Substitutions in a minibinder against a PadR family transcriptional regulator

A tyrosine on a short helix is the most distinctive residue of this site, an aromatic ring among mostly polar and charged neighbours. It belongs to a PadR family transcriptional regulator from Actinomycetota, the target of a 78-residue minibinder. No experiments stand behind what follows: the structures and binding outcomes are all predictions.

Target sequence: MSRSELSQFSYGVLALIGRNGAGPHDLVQYARRGRVYERSADSQYYAEPKRLAALGYLKAEKQPGKTRERTHYTLTKKGLQALRDWMNEPCSFTGIDSDAILRMLAADLVGERRVRKSLLPLREEIDDLNGRLDEAERAAASYPHREKYLLLNHSLARAILRAYSRWLDEVERKLEPRKAESSKRALPGRSGAARRKTSRRSR

Starting binder: MSRRPSENFSPALNAELERLDREFDAALAGAPKRDRMRLFDQFLTDVWAAGEAAGVSDDEIYDEYLDPDGDDIVDEIL

Predicted complex (target, then binder):
Amino acid sequence: MSRSELSQFSYGVLALIGRNGAGPHDLVQYARRGRVYERSADSQYYAEPKRLAALGYLKAEKQPGKTRERTHYTLTKKGLQALRDWMNEPCSFTGIDSDAILRMLAADLVGERRVRKSLLPLREEIDDLNGRLDEAERAAASYPHREKYLLLNHSLARAILRAYSRWLDEVERKLEPRKAESSKRALPGRSGAARRKTSRRSR
Amino acid sequence: MSRRPSENFSPALNAELERLDREFDAALAGAPKRDRMRLFDQFLTDVWAAGEAAGVSDDEIYDEYLDPDGDDIVDEIL
Repeated sequence: MSRSELSQFSYGVLALIGRNGAGPHDLVQYARRGRVYERSADSQYYAEPKRLAALGYLKAEKQPGKTRERTHYTLTKKGLQALRDWMNEPCSFTGIDSDAILRMLAADLVGERRVRKSLLPLREEIDDLNGRLDEAERAAASYPHREKYLLLNHSLARAILRAYSRWLDEVERKLEPRKAESSKRALPGRSGAARRKTSRRSR
Repeated sequence: MSRRPSENFSPALNAELERLDREFDAALAGAPKRDRMRLFDQFLTDVWAAGEAAGVSDDEIYDEYLDPDGDDIVDEIL
């Protein structure tokens, strides 16, 4: 049975603290590498470890920092046991909270053209996220104690991004009417216009 | 003081961080408890953006400017 004072985010923080411990800024940096599957605000990584320490799941210690003392959190026996108890519960599919899915639901109300147009920027974001995953995968070698598990998570993140890309391909096919393309083809003789003989115009 | 100028930062960056600090303190003073975490998150976002614009990493901002790990801010907010 889950502990009512611990959320999914709480368990994530306990796991990120790990065997060696971490400070709040370390957690923010770790979370940024998982941006595809990690959505918590930076401020939460400062607040949650402090709350968990007050509840006895973490131990807070001051350690020397570059210019001043830094708080370092380590996992207590209670914290480790909470992770073990959590693992005894079956993983649940928590659903997909997607802006894109919600926008698609409105297509019959606001029109397919508006929905399609609002989704186009998602392709650029997916490309950016794939690039960030390339860097995160290269960086994983610097963490041999977690590398295997990081790469498994990155593999899932890639699969999610591929699914969105394929879905966007389908959206572009099914939401853009052929009539809209036909109206652009109001040009009578398409033989030259379609090729854009523009290659031979100097522009 | 948990947020202070750094000799390692340009005067322009220090001035911007001091401006953000004053705005955050003012916003926090007038805010109900339920808004304080959102204001803190916005403050961090703005601080990181100021560093990026000046070519200063989040690590450097954290080491030189934010102390002790935002601990006093979190106590005040919670």

At the start, binder helix 2 lay against the target stretch from Ala41 to Ala47, which includes that tyrosine, Tyr46. Helix 3 reached the target's His25, Gln29 and Arg32, the following loop met its Arg68 and Arg70, and helix 4 faced its Lys50. Each mutant was compared with its parent, the best design so far, and only improvements were carried forward.

Introducing G70I into binder helix 4 greatly increased its predicted affinity. Gly70 had made no lasting contact, whereas Ile70 rested against target Tyr46. The branched side chain probably covered exposed ring surface, and replacing glycine may also have steadied the helix. This mutant became the parent.

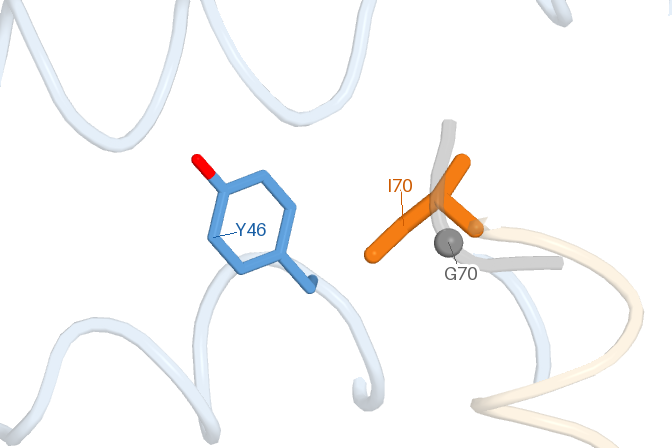
G70I beside target Tyr46, with the old side chain in gray, the new one in orange and target residues in blue. In every panel, a dashed line is a polar contact in that particular model; the discussion ignores those that don't recur across predictions.

The V47L mutant kept about the same modelled affinity. Neither valine nor leucine at this helix 2 position engaged the target consistently, so the extra carbon apparently had little to offer. Val47 stayed.

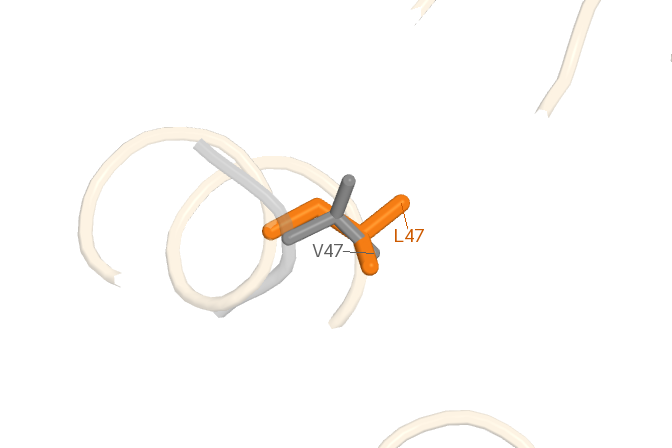
V47L, with no target residue close enough to be drawn.

Next came D41I, D58H, D59L and D75E together, computed to be strongly destabilizing for binding. In the parent, Asp41 lay against target Ala41 and Ser43, Asp59 hydrogen-bonded to target His25 and Gln29, and Asp58 and Asp75 formed salt bridges with target Arg32 and Lys50, respectively. The mutant could not be placed reliably. Hydrophobic groups facing polar partners are a plausible cause, but no single substitution can be blamed.

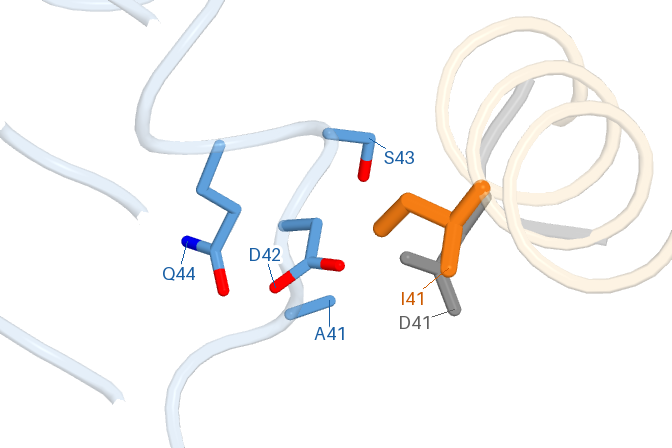
D41I laid onto the parent's pose, with target Ala41, Asp42, Ser43 and Gln44.

Introducing E7P, D41N, T45Q and P68G increased the binder's predicted affinity. On helix 2, Asn41 still lay against target Ala41 and Ser43 and hydrogen-bonded to the backbone of target Asp42. Gln45 also bonded to Asp42, which the shorter threonine had not. Neutral amides may suit the surroundings of that acid. In the loops, Pro7 stayed clear of the target, and Gly68 gave up proline's packing and backbone hydrogen bond with target Arg68. All four were carried forward, sharing the credit.

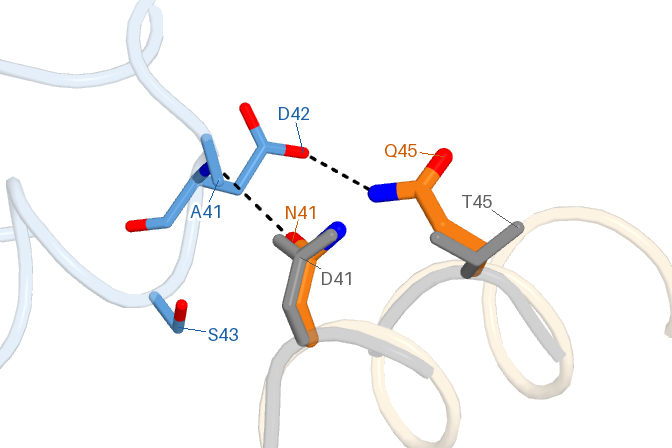
D41N and T45Q with target Ala41, Asp42 and Ser43.

The mutant combining M37L, N41I, Y62S and D71F lost much of its expected affinity. The parent's Met37 had covered target Ser43, Gln44 and Ala47, Asn41 had bonded to the target backbone, and Tyr62 had spanned target His25 and Tyr46. Asp71 had made polar links to target Lys50, Lys62 and Thr71, a setting that seems ill suited to phenylalanine. No dependable bound structure emerged, so the new contacts are unknown.

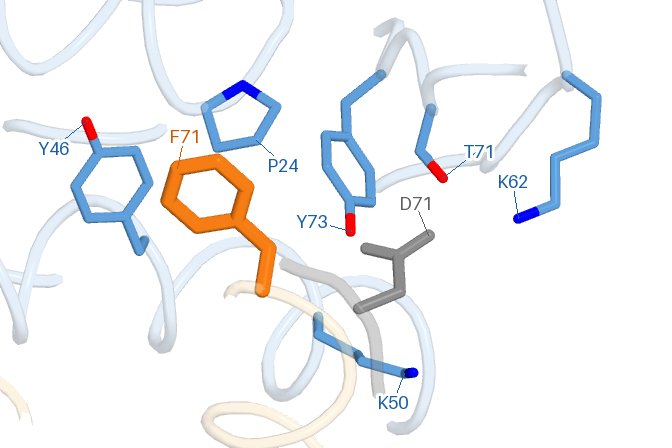
D71F laid onto the parent's pose, among target residues including Tyr46, Lys50, Lys62 and Thr71.

For E18Q, the computed verdict was neutral for binding. This helix 1 position had no regular partner on the target as either acid or amide. Binder Asn41 lost its packing against target Ser43 at no evident cost, and the parent was retained.

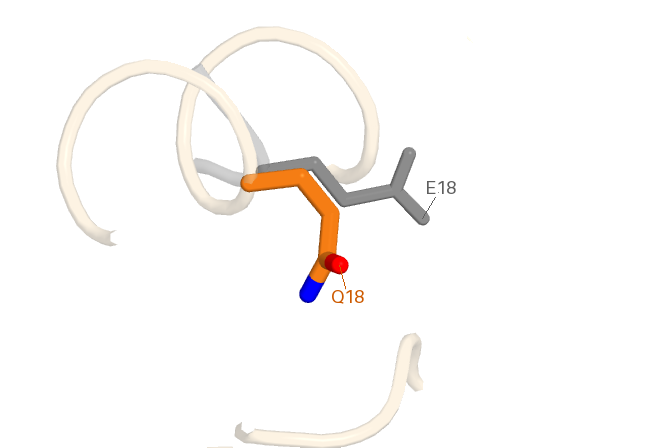
E18Q, with no target residue near enough to show.

Introducing D59M into helix 3 sharply decreased predicted affinity. Aspartate had hydrogen-bonded to target His25 and Gln29, while methionine merely leaned on His25. Binder Trp48 also came away from target Tyr46. Since the substitution was made alone, it suggests that nonpolar contact was a poor replacement for those hydrogen bonds.

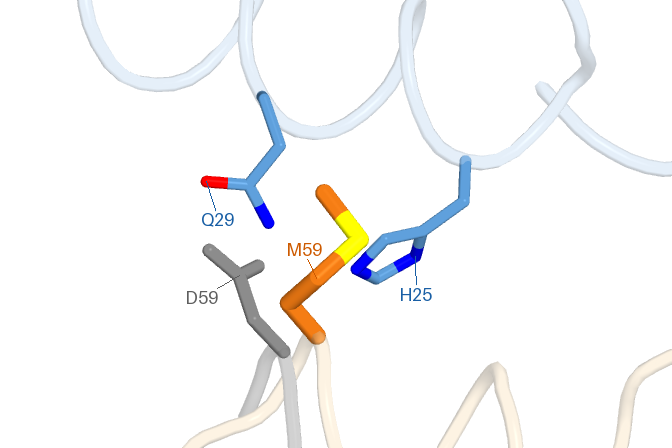
D59M with target His25 and Gln29.

The N41I, L44I, D72F and D75A mutant lost a great deal of modelled affinity. Ile41 touched the target but lacked asparagine's hydrogen bond. Leu44 had fitted against target Asp42, Ser43 and Tyr46, whereas Ile44 only grazed Tyr46, and Ala75 could not keep the salt bridge to target Lys50. Phe72 found a new contact with target Arg68, apparently too little to compensate.

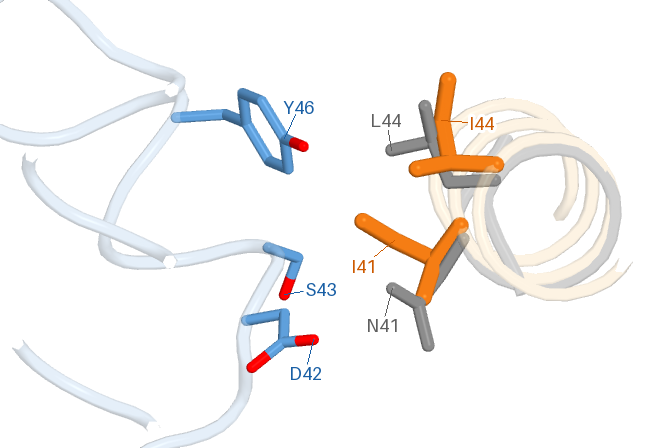
N41I and L44I with target Asp42, Ser43 and Tyr46, the parent laid onto the mutant's pose.

The set F40H, W48H, D67S and L78Q was predicted to be strongly destabilizing for binding. His40 kept phenylalanine's contacts with target Ser43 and Tyr46 and added a hydrogen bond to Ser43. His48, however, lost tryptophan's bond to target Asp42 and its contact with Tyr46, perhaps because the smaller ring fell short. Ser67 gave up the salt bridge to target Arg70, while Gln78 lost only marginal contacts. Their individual costs cannot be separated.

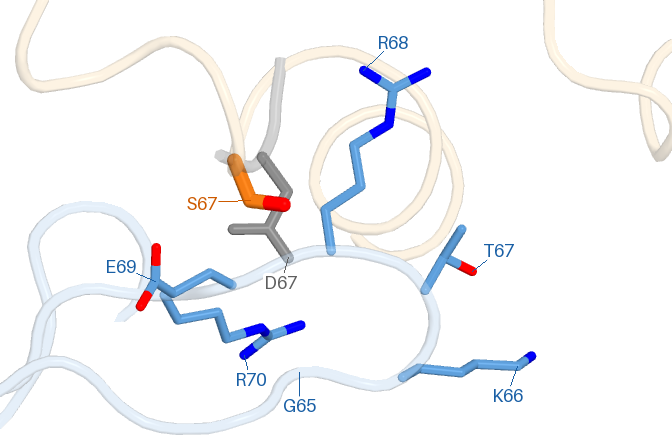
D67S beside the target stretch from Gly65 to Arg70.

Introducing D67V and I77V increased the computed affinity. In the binder's loop, Val67 stayed against target Arg70 without aspartate's salt bridge, so that charge pair was evidently dispensable. Position 77 in helix 4 had no lasting target contact before or after, although neighbouring Leu78 now settled on target Ala47. Better nonpolar packing may explain the gain, and both substitutions entered the parent.

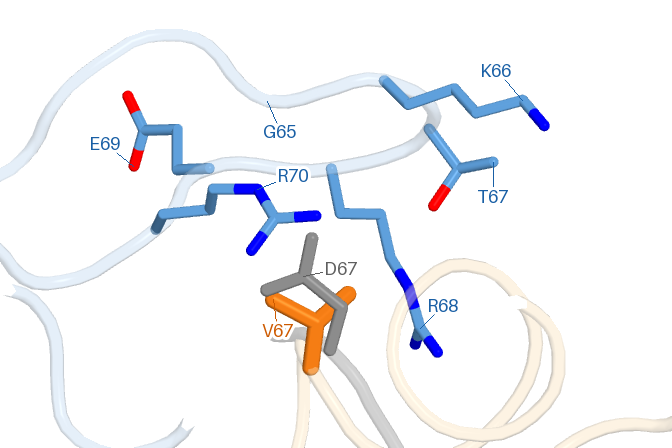
D67V beside target residues Gly65 through Arg70.

The D58Y and Y62M mutant lost much of its predicted affinity. On helix 3, Tyr58 exchanged the salt bridge with target Arg32 for contacts with target His25 and Val28 and a hydrogen bond to Tyr46. Met62 kept the same partners as Tyr62. Meanwhile, binder Trp48 moved from target Asp42 and Tyr46 toward Val28, Gln29 and Arg32, and binder Gln45 lost its bond to Asp42. That disturbance of helix 2 may have outweighed the new contacts.

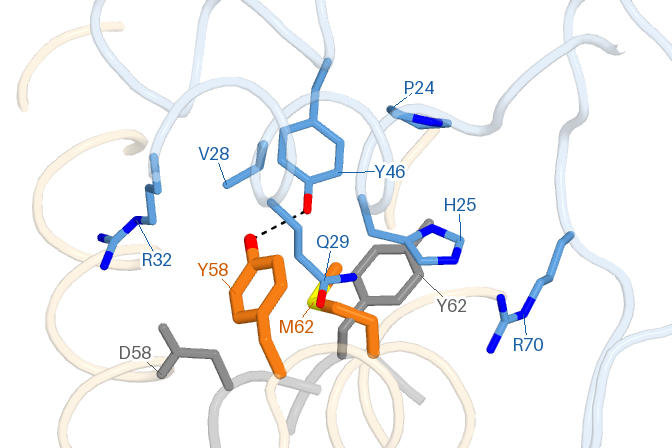
D58Y and Y62M among target residues including His25, Val28, Arg32 and Tyr46.

With D58I alone, the modelled verdict was neutral for binding. Isoleucine replaced the salt bridge to target Arg32 with packing against His25 and Arg32, apparently an even trade. Losing the charge was therefore probably not enough to explain the previous result. Asp58 stayed.

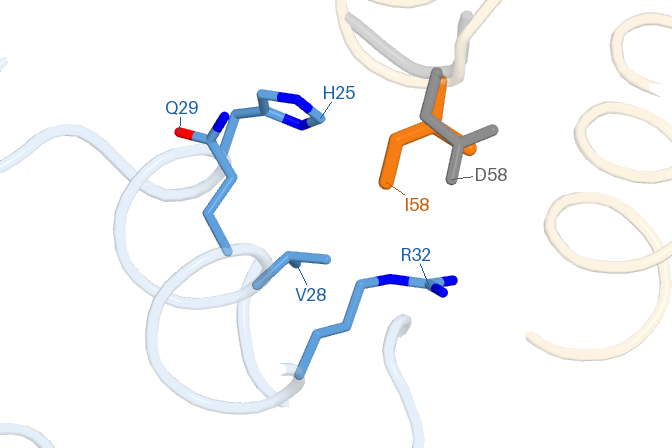
D58I with target His25, Val28, Gln29 and Arg32.

Introducing Y62L and E64Q into helix 3 greatly decreased expected affinity. Leu62 still reached target His25 but no longer Tyr46, while Gln64, at a formerly peripheral position, gained a backbone hydrogen bond with target Arg68. Binder Asp59 switched from target His25 and Gln29 to Arg70. The ring of Tyr62 may help organize this region, though it was never changed alone.

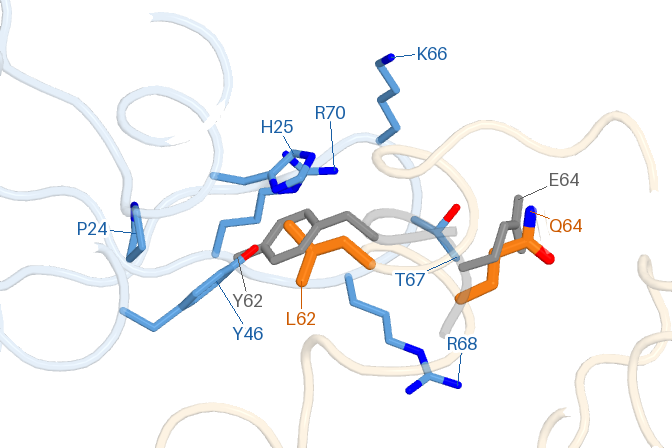
Y62L and E64Q with target residues including His25, Tyr46, Arg68 and Arg70.

The R4F, L44F, E64H and L66Y mutant suffered a large loss of predicted affinity. In the parent, Arg4 sat near the like-charged target Arg68, Glu64 only brushed the target and Leu66 had no steady contact, whereas Leu44 nestled against target Asp42, Ser43 and Tyr46. Phenylalanine might be too bulky there, but without a trustworthy bound structure for the mutant this is a guess.

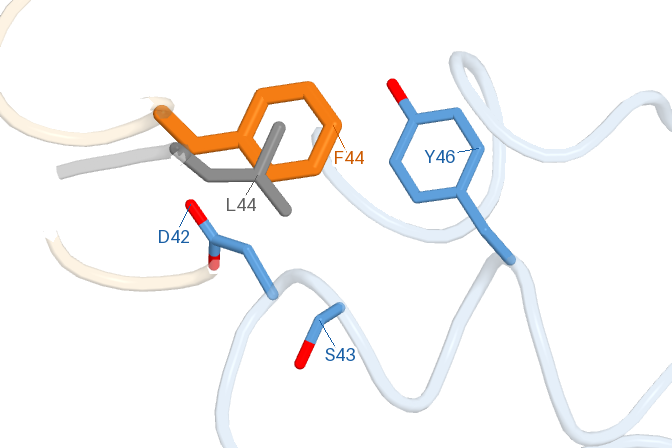
L44F with target Asp42, Ser43 and Tyr46.

The combination N41D, Q45T, V67D and G68P restored four starting residues and was computed to be destabilizing for binding. Asp67 and Pro68 regained their bonds to target Arg70 and Arg68. Asp41 hydrogen-bonded to target Ser43 but lost asparagine's links to the target backbone, and Thr45 fell short of target Asp42. The helix 2 amides may matter more than those loop contacts, although the four changes were not separated.

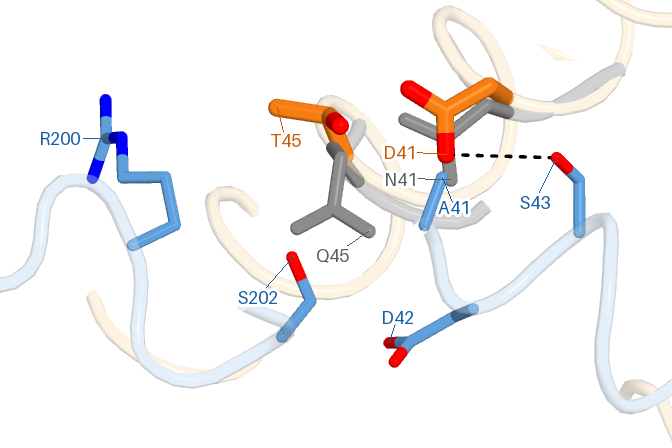
N41D and Q45T with target residues including Ala41, Asp42 and Ser43.

The best design overall carried E7P, D41N, T45Q, D67V, P68G, G70I and I77V, and was predicted to bind far better than the start.

Final binder: MSRRPSPNFSPALNAELERLDREFDAALAGAPKRDRMRLFNQFLQDVWAAGEAAGVSDDEIYDEYLVGDIDDIVDEVL

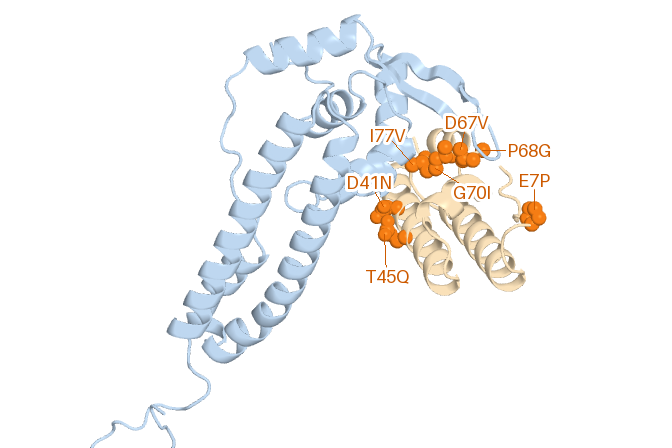
The final complex, with the target in pale blue, the binder in pale orange and side chains that differ from the start as orange spheres.

The predictions favor surrounding target Tyr46 with hydrophobic and aromatic binder residues: Phe40, Leu44, Trp48, Tyr62, Val74 and Ile70, the last supported by a single substitution. Met37 extends that cover along the target helix. Around it they favor polar partners, most clearly Asp59 for target His25 and Gln29. On less direct evidence, they also favor amides at binder positions 41 and 45 near target Asp42, and aspartates at 71 and 75 near the target's lysines.

Not every salt bridge appeared necessary, since the binder tolerated isoleucine at 58 and valine at 67. The predictions argue against methionine at 59 and, from combined mutants only, against isoleucine at 41 or replacing Leu44, Trp48 or Tyr62.